# Editing a nanobody against FabG

FabG, or 3-oxoacyl-[acyl-carrier-protein] reductase, is an enzyme of bacterial fatty acid synthesis, and this one comes from Actinomycetes.

The target sequence: MGGFDRHADGLDILVNNAAIGNSRPIEEIDEEEHDRLFAVNVKAPFFLVKHGMTRLRDDGRVINISSGLARTAAMPHNMAYAMTKAALDVFSRDLSKVLGPRGITVNSVAPGLTTTDNTAAFLSTEAGRAMAEGISALGRVGAVDDIADVVAFLASDESRWVTGSWVDATGGSLT

The starting nanobody: EVQLVESGGGLVQAGGSLRLSCVASGINLGNYPMAWYRQPPGNERDWVATIMGIHVTYADSVKGRFTVSRDNAKNTLYLQMNSLEPEDTATYYCWDFSYPIWGQGTLVTVSS

Folding the sequences together gives this model.
């Protein structure tokens, strides 16, 4: 779901959302899997922004979809994935200084456990629902709309003073 | 070949304790959610507890009495059962959500 959004009310919005995941302990991940994770999750967003900066209008928005796993060790077998999200967070912070003079804000949004095609089977079980409800301070599984609404706020004029931020959208879970 | 082998069941007096083990082969236990289930005699399997990463959740009926832990070096999932009651009598199974297989189970009998 990454790429440019054609401006509404004079704003251009770039959302970096495309990512791949992994769940392998450090002993089992090979170089090919590691390199693929970094190519998709780090290299691609970097060059999308590089090639898009000249087309991004002043007062625009860059929003990078991170993960709560960038800030917690709760899932150590997701280490390589988490490293890519932490790299993206550094990119957000530094890029905010580069683009700030143009009135452009740059933020990371960090989702927690949410219902996706890959998690739906587990989350549909009694075991999965209990796990998700126990992790979140809000006592429920996150939905795609919970994240989309945060992104919409960060894309709007109301968020004009929010930049360089890591926005916790984990429902108060492991951050 | 993926296998889950439960052990540690037996006969115990009410109020007693047991520790169950689930040894996995062919998979790494830390990669995916794992669970304990139990099947009381003549009944359906009931969910007991789930572990995912460092997170553990419990069914209300066992919360505070049962504890799940994992030893990644031994590829073993544990269920520590304390303050056992006759209602805890069941065959206990471990379950891997990624390779949906059941082990043979281990019988726990709690006498009054």
């Amino acid at each position: 779901m990454g790429g440019f959004d054609r401006h509404a009310d004079g704003l251009d919005i770039l959302v970096n959302n495309a990512a791949i995941g992994n769940s392998r302990p450090i002993e089992e991940i090979d170089e090919e899997e590691h390199d693929r994770l970094f190519a998709v999750n780090v290299k691609a967003p970097f060059f999308l922004v590089k090639h898009g900066m000249t087309r991004l209008r002043d007062d625009g928005r860059v929003i990078n979809i991170s993960s709560g796993l960038a800030r917690t060790a709760a899932m150590p077998h997701n280490m390589a994935y988490a490293m890519t999200k932490a790299a993206l967070d550094v990119f957000s912070r530094d890029l905010s200084k580069v683009l700030g003079p143009r009135g452009i804000t740059v933020n990371s949004v960090a989702p927690g456990l949410t219902t996706t095609d890959n998690t739906a089977a587990f989350l549909s079980t009694e075991a999965g629902r209990a796990m998700a409800e126990g992790i979140s301070a809000l006592g429920r599984v996150g939905a795609v709309d919970d994240i989309a609404d945060v992104v919409a706020f960060l894309a709007s004029d109301e968020s004009r003073w929010v930049t360089g931020s890591w926005v916790d959208a984990t429902g108060g879970s492991l951050t | 070949e993926v296998q889950l082998v439960e052990s540690g069941g037996g006969l115990v007096q009410a109020g007693g304790s047991l520790r169950l083990s689930c040894v996995a082969s062919g998979i790494n236990l830390g990669n995916y959610p794992m669970a304990w289930y139990r099947q009381p005699p003549g009944n359906e399997r009931d969910w007991v507890a789930t572990i995912m990463g460092i997170h553990v959740t419990y069914a209300d009926s066992v919360k505070g009495r049962f504890t799940v832990s994992r030893d990644n070096a031994k590829n073993t999932l544990y269920l520590q059962m304390n303050s056992l009651e006759p209602e805890d009598t069941a065959t206990y199974y471990c379950w891997d959500f990624s390779y949906p297989i059941w082990g043979q189970g281990t019988l726990v009998t709690v006498s009054s």

The site combines loop residues of FabG, including S23, A74, M75, H77 and T125, with helical ones, including E28, F122, A127, A130, M131 and I135. Numbering runs sequentially along each chain, without an antibody scheme.

All structures and outcomes here are computed predictions, untested by experiment. Each candidate is compared with the parent, the best design so far. Edited residues always belong to the nanobody, and the residues they touch belong to FabG.

## G53V + F97Y

G53 in CDR2 grazes FabG's A74 and M75, while F97 in CDR3 rests against F122, T125 and A127. Where should this candidate rank?

Far below the parent in predicted binding, with no reliable placement on FabG. Valine may crowd a spot suited to glycine, or tyrosine's hydroxyl may be awkward to bury.

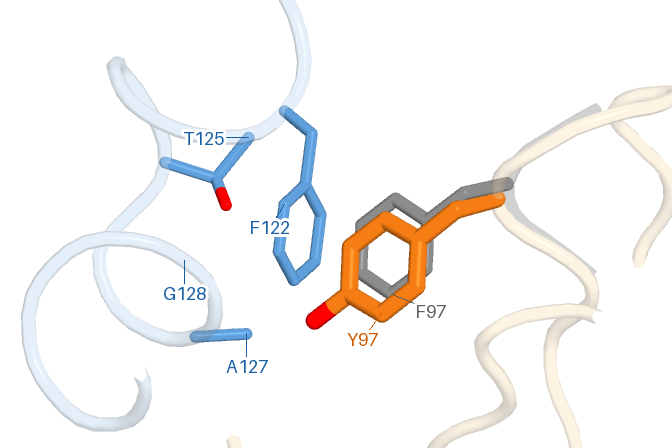
F97Y overlaid on the parent's pose near F122, T125 and A127, with the old side chain gray, the new one orange and FabG residues blue. In every panel, a dashed line is a polar contact in that particular model; the discussion ignores those that don't recur across predictions.

## I54M + T57L

In CDR2, I54 touches FabG's A74 and shares a backbone hydrogen bond with it. T57 lies against A130 and M131. Would we expect weaker binding?

Yes, much weaker, and the complex becomes uncertain. Both replacements are hydrophobic, like this surface, so shape may be the problem: each gives up a side chain that branches next to the backbone.

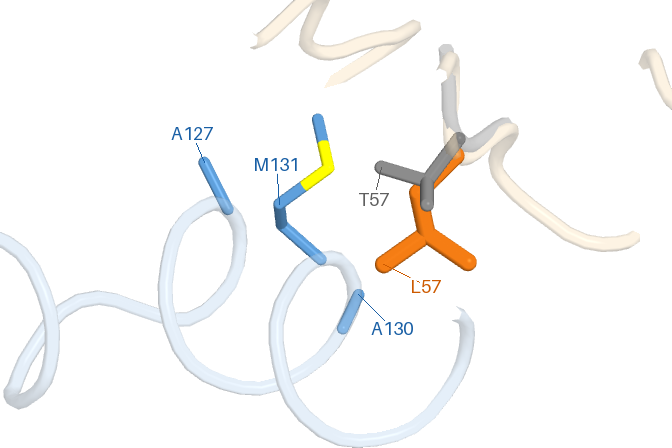
T57L overlaid on the parent's pose, beside FabG's A127, A130 and M131.

## G30R + H55P

G30 in CDR1 brushes FabG's H77, and H55 in CDR2 sits against A74, M131 and I135. What happens to the bound state?

It is predicted to be greatly destabilised, with no clear binding arrangement. Proline removes an aromatic ring and constrains the backbone, a plausible cause, though the bulky arginine could also contribute.

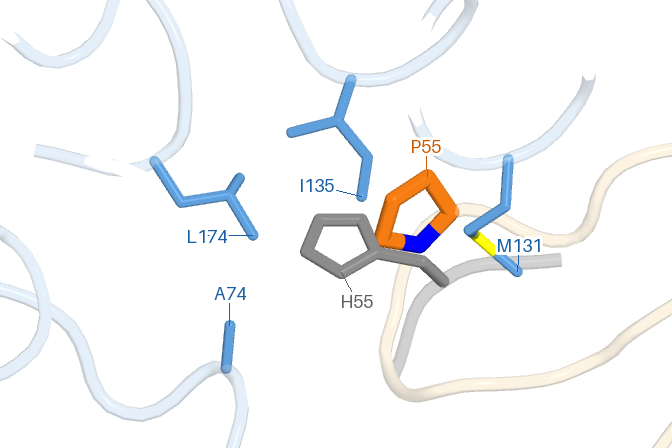
H55P overlaid on the parent's pose, near FabG's A74, M131 and I135.

## N31D + H55Y

N31 in CDR1 hydrogen-bonds to FabG's H77, while H55 occupies the patch formed by A74, M131 and I135. How does this pair compare with the parent?

Predicted binding improves, and it becomes the new parent. D31 touches M75 and H77 and hydrogen-bonds to the H77 backbone. Y55 keeps histidine's partners, although the nanobody's M52 loses contact with F122. A carboxylate is a good acceptor for a backbone NH, and a larger ring may cover the hydrophobic patch better; either could explain the gain.

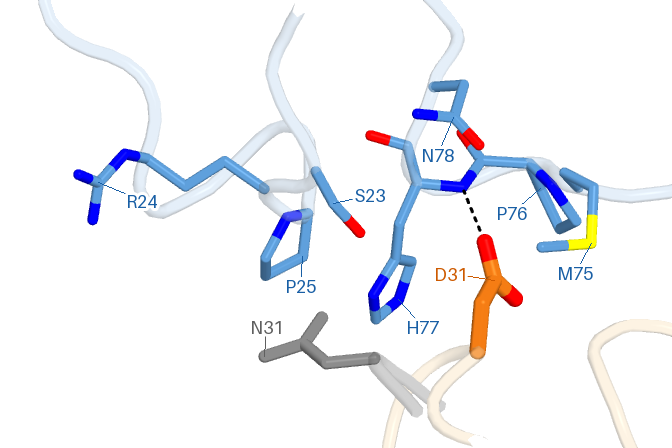
N31D beside FabG's M75, P76 and H77.

## G30T + T57Q

G30 sits at the fringe of FabG's H77, and T57 meets A130 and M131. Should binding suffer?

No, it is predicted to improve, and both edits carry forward. T30 still only skims H77, and Q57 has the same partners as threonine, so the contacts do not explain the gain.

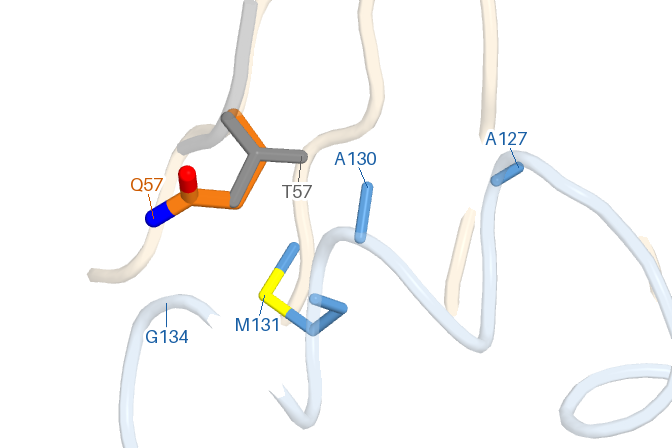
T57Q alongside FabG's A130 and M131.

## D31Q + M52I + G53I

D31 engages FabG's M75 and H77, M52 in CDR2 lies against M75 and M131, and G53 is just within reach of A74 and M75. How does the complex respond?

It is predicted to be far less stable, with no dependable pose. Two adjacent branched side chains may crowd CDR2, while glutamine changes the charge and reach at 31.

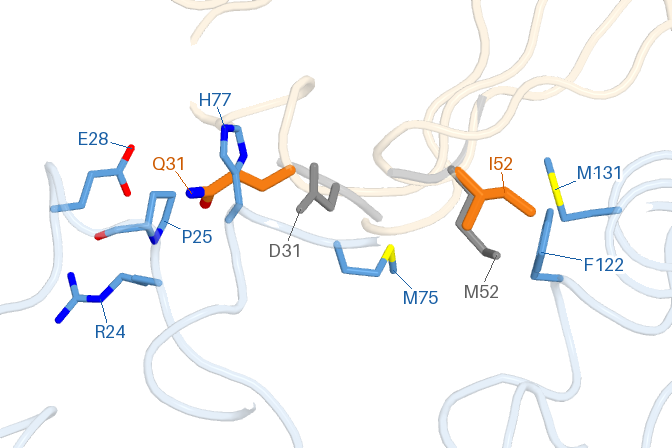
M52I and D31Q overlaid on the parent's pose, near FabG's M75, H77 and M131.

## I54L + Y55L + Q57L

I54 contacts FabG's A74, Y55 covers A74, M131 and I135, and Q57 meets A130 and M131. Where do three leucines rank?

Far beneath the parent in the prediction, without a convincing docked position. Hydrophobicity alone seems insufficient here, perhaps because leucine cannot reproduce tyrosine's flat face or isoleucine's shape.

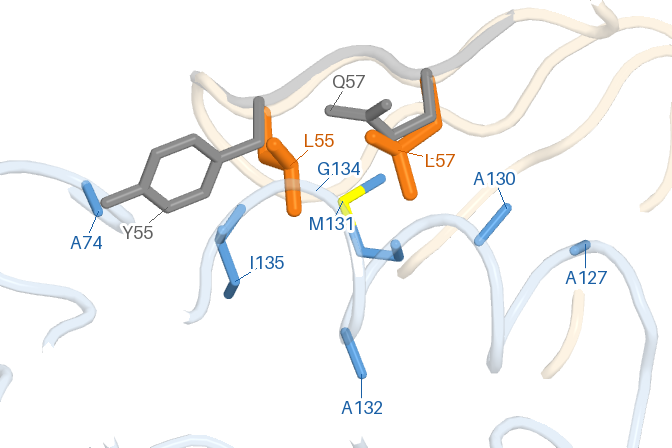
Y55L and Q57L overlaid on the parent's pose, by FabG's A74, A130, M131 and I135.

## D31N + M52F + Y55H

D31 holds the backbone of FabG's H77, M52 spans M75 and M131, and Y55 touches A74, M131 and I135. Would we anticipate a weaker binder?

Yes, a far weaker one, whose placement is unresolved. Two edits restore starting residues that docked before, which casts suspicion on M52F. A rigid ring may not fit where flexible methionine does.

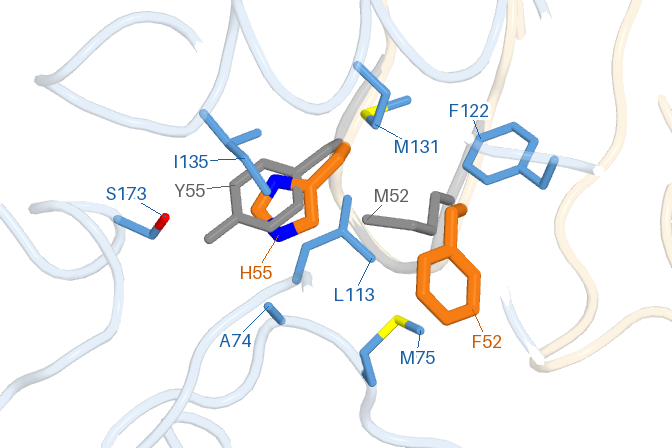
M52F and Y55H overlaid on the parent's pose, among FabG's A74, M75, F122 and M131.

## L29P + P33F

In CDR1, L29 has only slight contact with FabG's H77, and P33 rests on F122. What does this do to the complex?

The prediction is a large loss of stability. F33 still meets F122, but P29 has no steady partner. The nanobody's T30 gains a backbone hydrogen bond to H77, while D31 loses M75 and its bond to the H77 backbone, and T50 loses F122. Relocating a proline probably reshapes the loop.

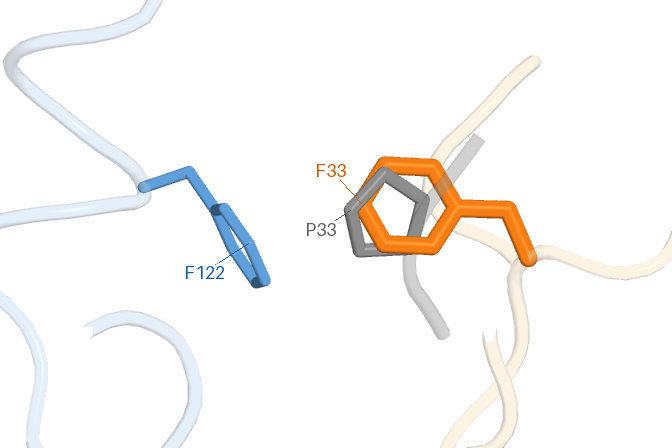
P33F next to FabG's F122.

## T50N + G53T

T50 in CDR2 touches FabG's F122 and M131, and G53 lies at the edge of A74 and M75. Above or below the parent?

Far below in predicted binding, with no trustworthy pose. Asparagine puts an amide between hydrophobic partners, and threonine is another branched replacement for G53. Either may fit poorly.

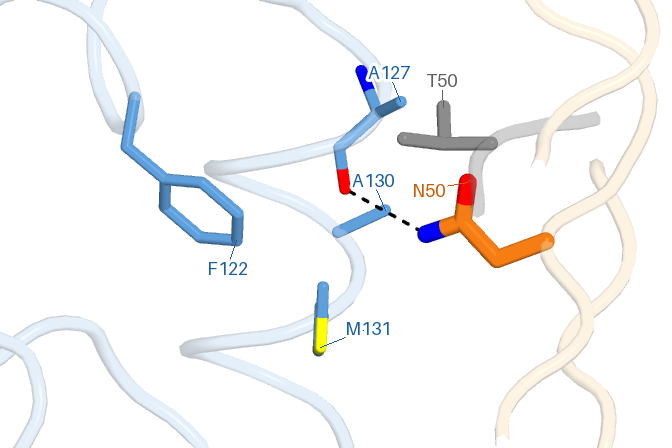
T50N near FabG's F122 and M131.

## T30I + P33V + F97D

T30 skims FabG's H77, P33 contacts F122, and F97 lies against F122, T125 and A127. Is a drop in affinity expected?

Yes, a large one. V33 keeps F122 and I30 makes a backbone hydrogen bond to H77, but D97 hardly reaches F122. The nanobody's Y37 and T50 gain bonds to the A127 backbone and its W95 meets T125, while D31 lets go of M75 and H77. Trading an aromatic ring for a charge may shift the whole interface.

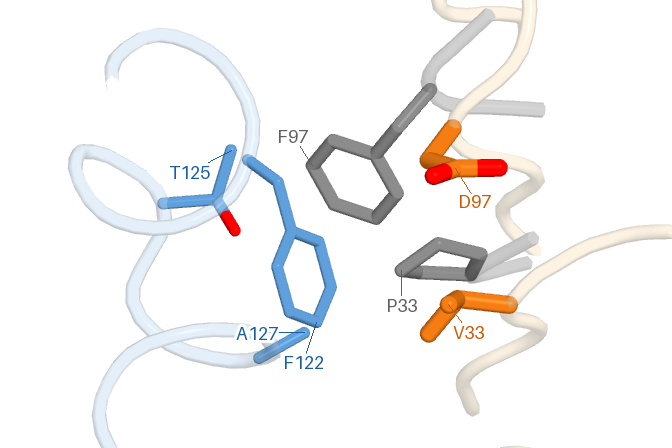
F97D and P33V by FabG's F122, T125 and A127.

## D31N + Y55H

D31 contacts FabG's M75 and H77, and Y55 covers A74, M131 and I135. How does the bound state fare with the starting residues restored?

It is predicted to be less stable. H55 keeps the same partners, N31 makes backbone hydrogen bonds to S23 and H77, and the nanobody's T30 adds one to H77, so extra bonds need not mean a better design. This again supports D31 and Y55 as a pair. The decline is milder than with M52F included, implicating that phenylalanine in the earlier collapse.

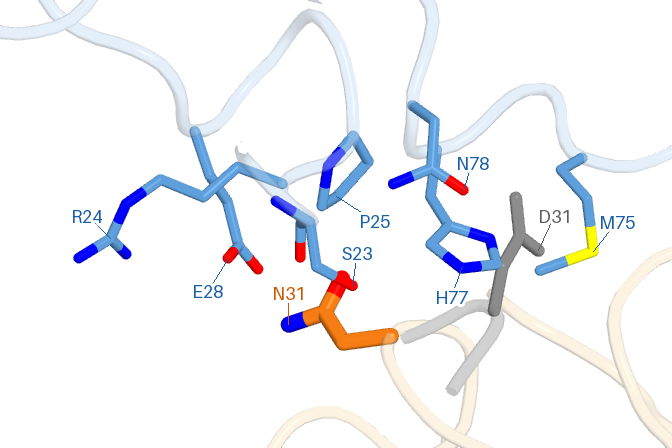
D31N near FabG's S23, M75 and H77.

## D31L + Y55F

D31 bonds to the backbone of FabG's H77, and Y55 lies on A74, M131 and I135. How should these less polar replacements rank?

Below the parent in predicted binding. L31 touches P25 and H77 and bonds to H77 through its own backbone, while F55 keeps tyrosine's contacts. The nanobody's M52 regains F122, but its N28 loses a hydrogen bond to FabG's E28. The missing carboxylate or the missing hydroxyl could be responsible.

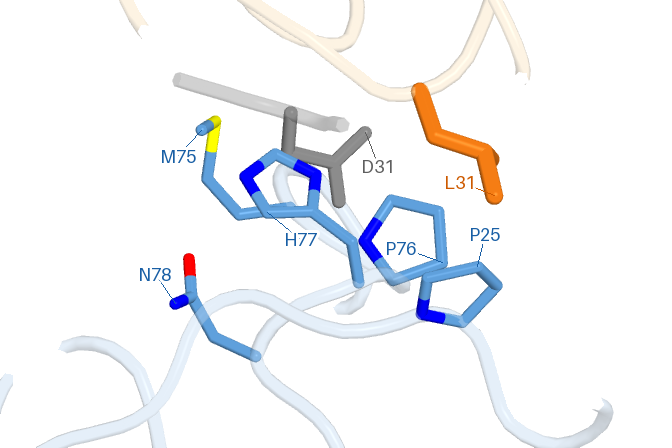
D31L beside FabG's P25, M75 and H77.

## D31L + T50W

D31 sits against FabG's M75 and H77, and T50 against F122 and M131. Would we expect binding to weaken?

Yes, severely, and no pose stands out. Since L31 still docked in the previous candidate, tryptophan is the likelier culprit, probably too bulky for threonine's place.

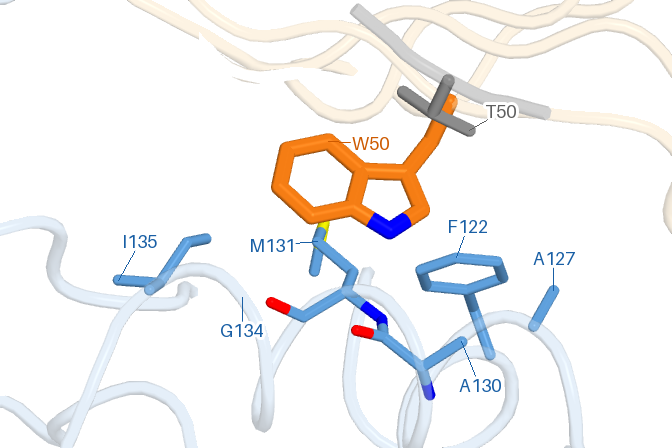
T50W among FabG's F122, A127, A130 and M131.

## T50G + Y55F + V56F

T50 meets FabG's F122 and M131, Y55 meets A74, M131 and I135, and V56 in CDR2 just brushes M131. What is the effect on the complex?

It is predicted to be strongly destabilised, leaving the orientation uncertain. F55 has docked before, so suspicion falls on stripping the side chain from 50 or adding bulk at 56.

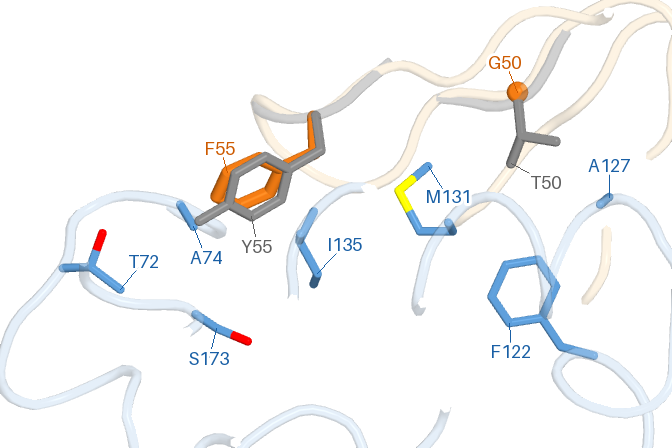
Y55F and T50G overlaid on the parent's pose, near FabG's A74, F122, M131 and I135.

## N28I + Y32L + Q57T

In CDR1, N28 touches and hydrogen-bonds to FabG's E28, and Y32 grazes N118. Q57 rests on A130 and M131. Where does this candidate land?

Above the parent in predicted binding, and it takes over. I28 keeps contact with E28 without the hydrogen bond, L32 reaches S23, and the nanobody's T30 gains a hydrogen bond to S23. T57, the starting residue, now touches only M131. CDR1 may settle more closely around S23, though no single edit can be credited.

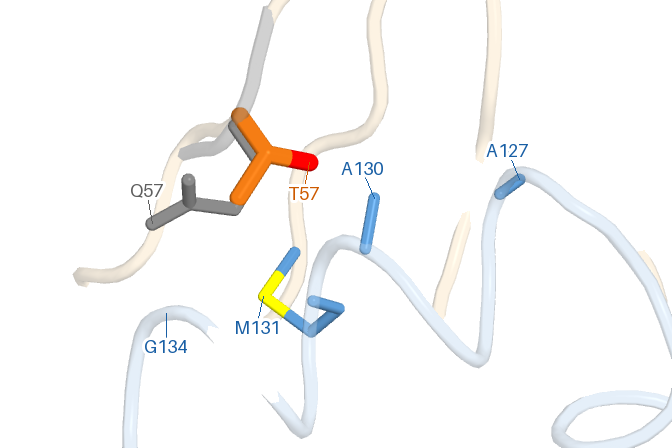
Q57T beside FabG's A130 and M131.

## P33T + Y55T + F97G

P33 contacts FabG's F122, Y55 covers A74, M131 and I135, and F97 touches F122 and T125. Should we expect weaker binding?

Yes, far weaker, with no settled pose. Removing two aromatic rings and a proline probably takes away much of the hydrophobic fit.

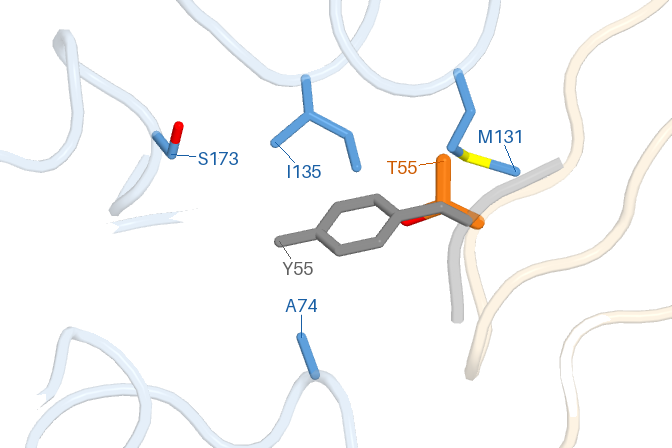
Y55T overlaid on the parent's pose, near FabG's A74, M131 and I135.

## What FabG wants from a binder

The best design is the N28I + Y32L + Q57T candidate, which differs from the start by N28I + G30T + N31D + Y32L + H55Y. Its predicted binding is far better than the start's, and its modelled interface is moderately confident.

Its sequence: EVQLVESGGGLVQAGGSLRLSCVASGIILTDLPMAWYRQPPGNERDWVATIMGIYVTYADSVKGRFTVSRDNAKNTLYLQMNSLEPEDTATYYCWDFSYPIWGQGTLVTVSS

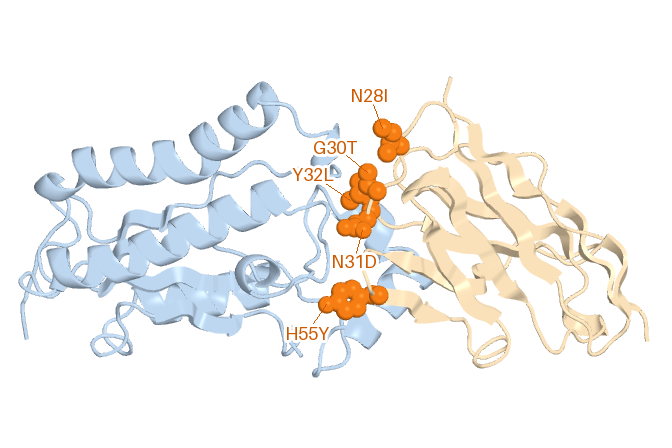
The final complex, with FabG pale blue, the nanobody pale orange and side chains that differ from the start as orange spheres.

The predictions favor a closely fitted hydrophobic centre. The nanobody's P33, compact T50 and aromatic F97 gather around FabG's F122, and flexible M52 spans M75 and M131. Y55 covers A74, M131 and I135, with I54 making a backbone hydrogen bond to A74. Framework W47, never edited, lies along E126, A127 and A130. Position 57 accommodates threonine or glutamine.

In CDR1, they favor short polar side chains at 30 and 31, with T30 bonding to FabG's S23 and D31 to the H77 backbone, flanked by aliphatic I28 and L32.

They disfavor a large ring at 52, and every candidate that replaces P33, T50, G53, I54 or F97, or puts a non-aromatic residue at 55, is predicted to bind far worse. Those edits all come in combinations, so the individual blame is uncertain. Overall, the predictions favor preserving the centre's shape and a ring at 55 while refining the CDR1 edge.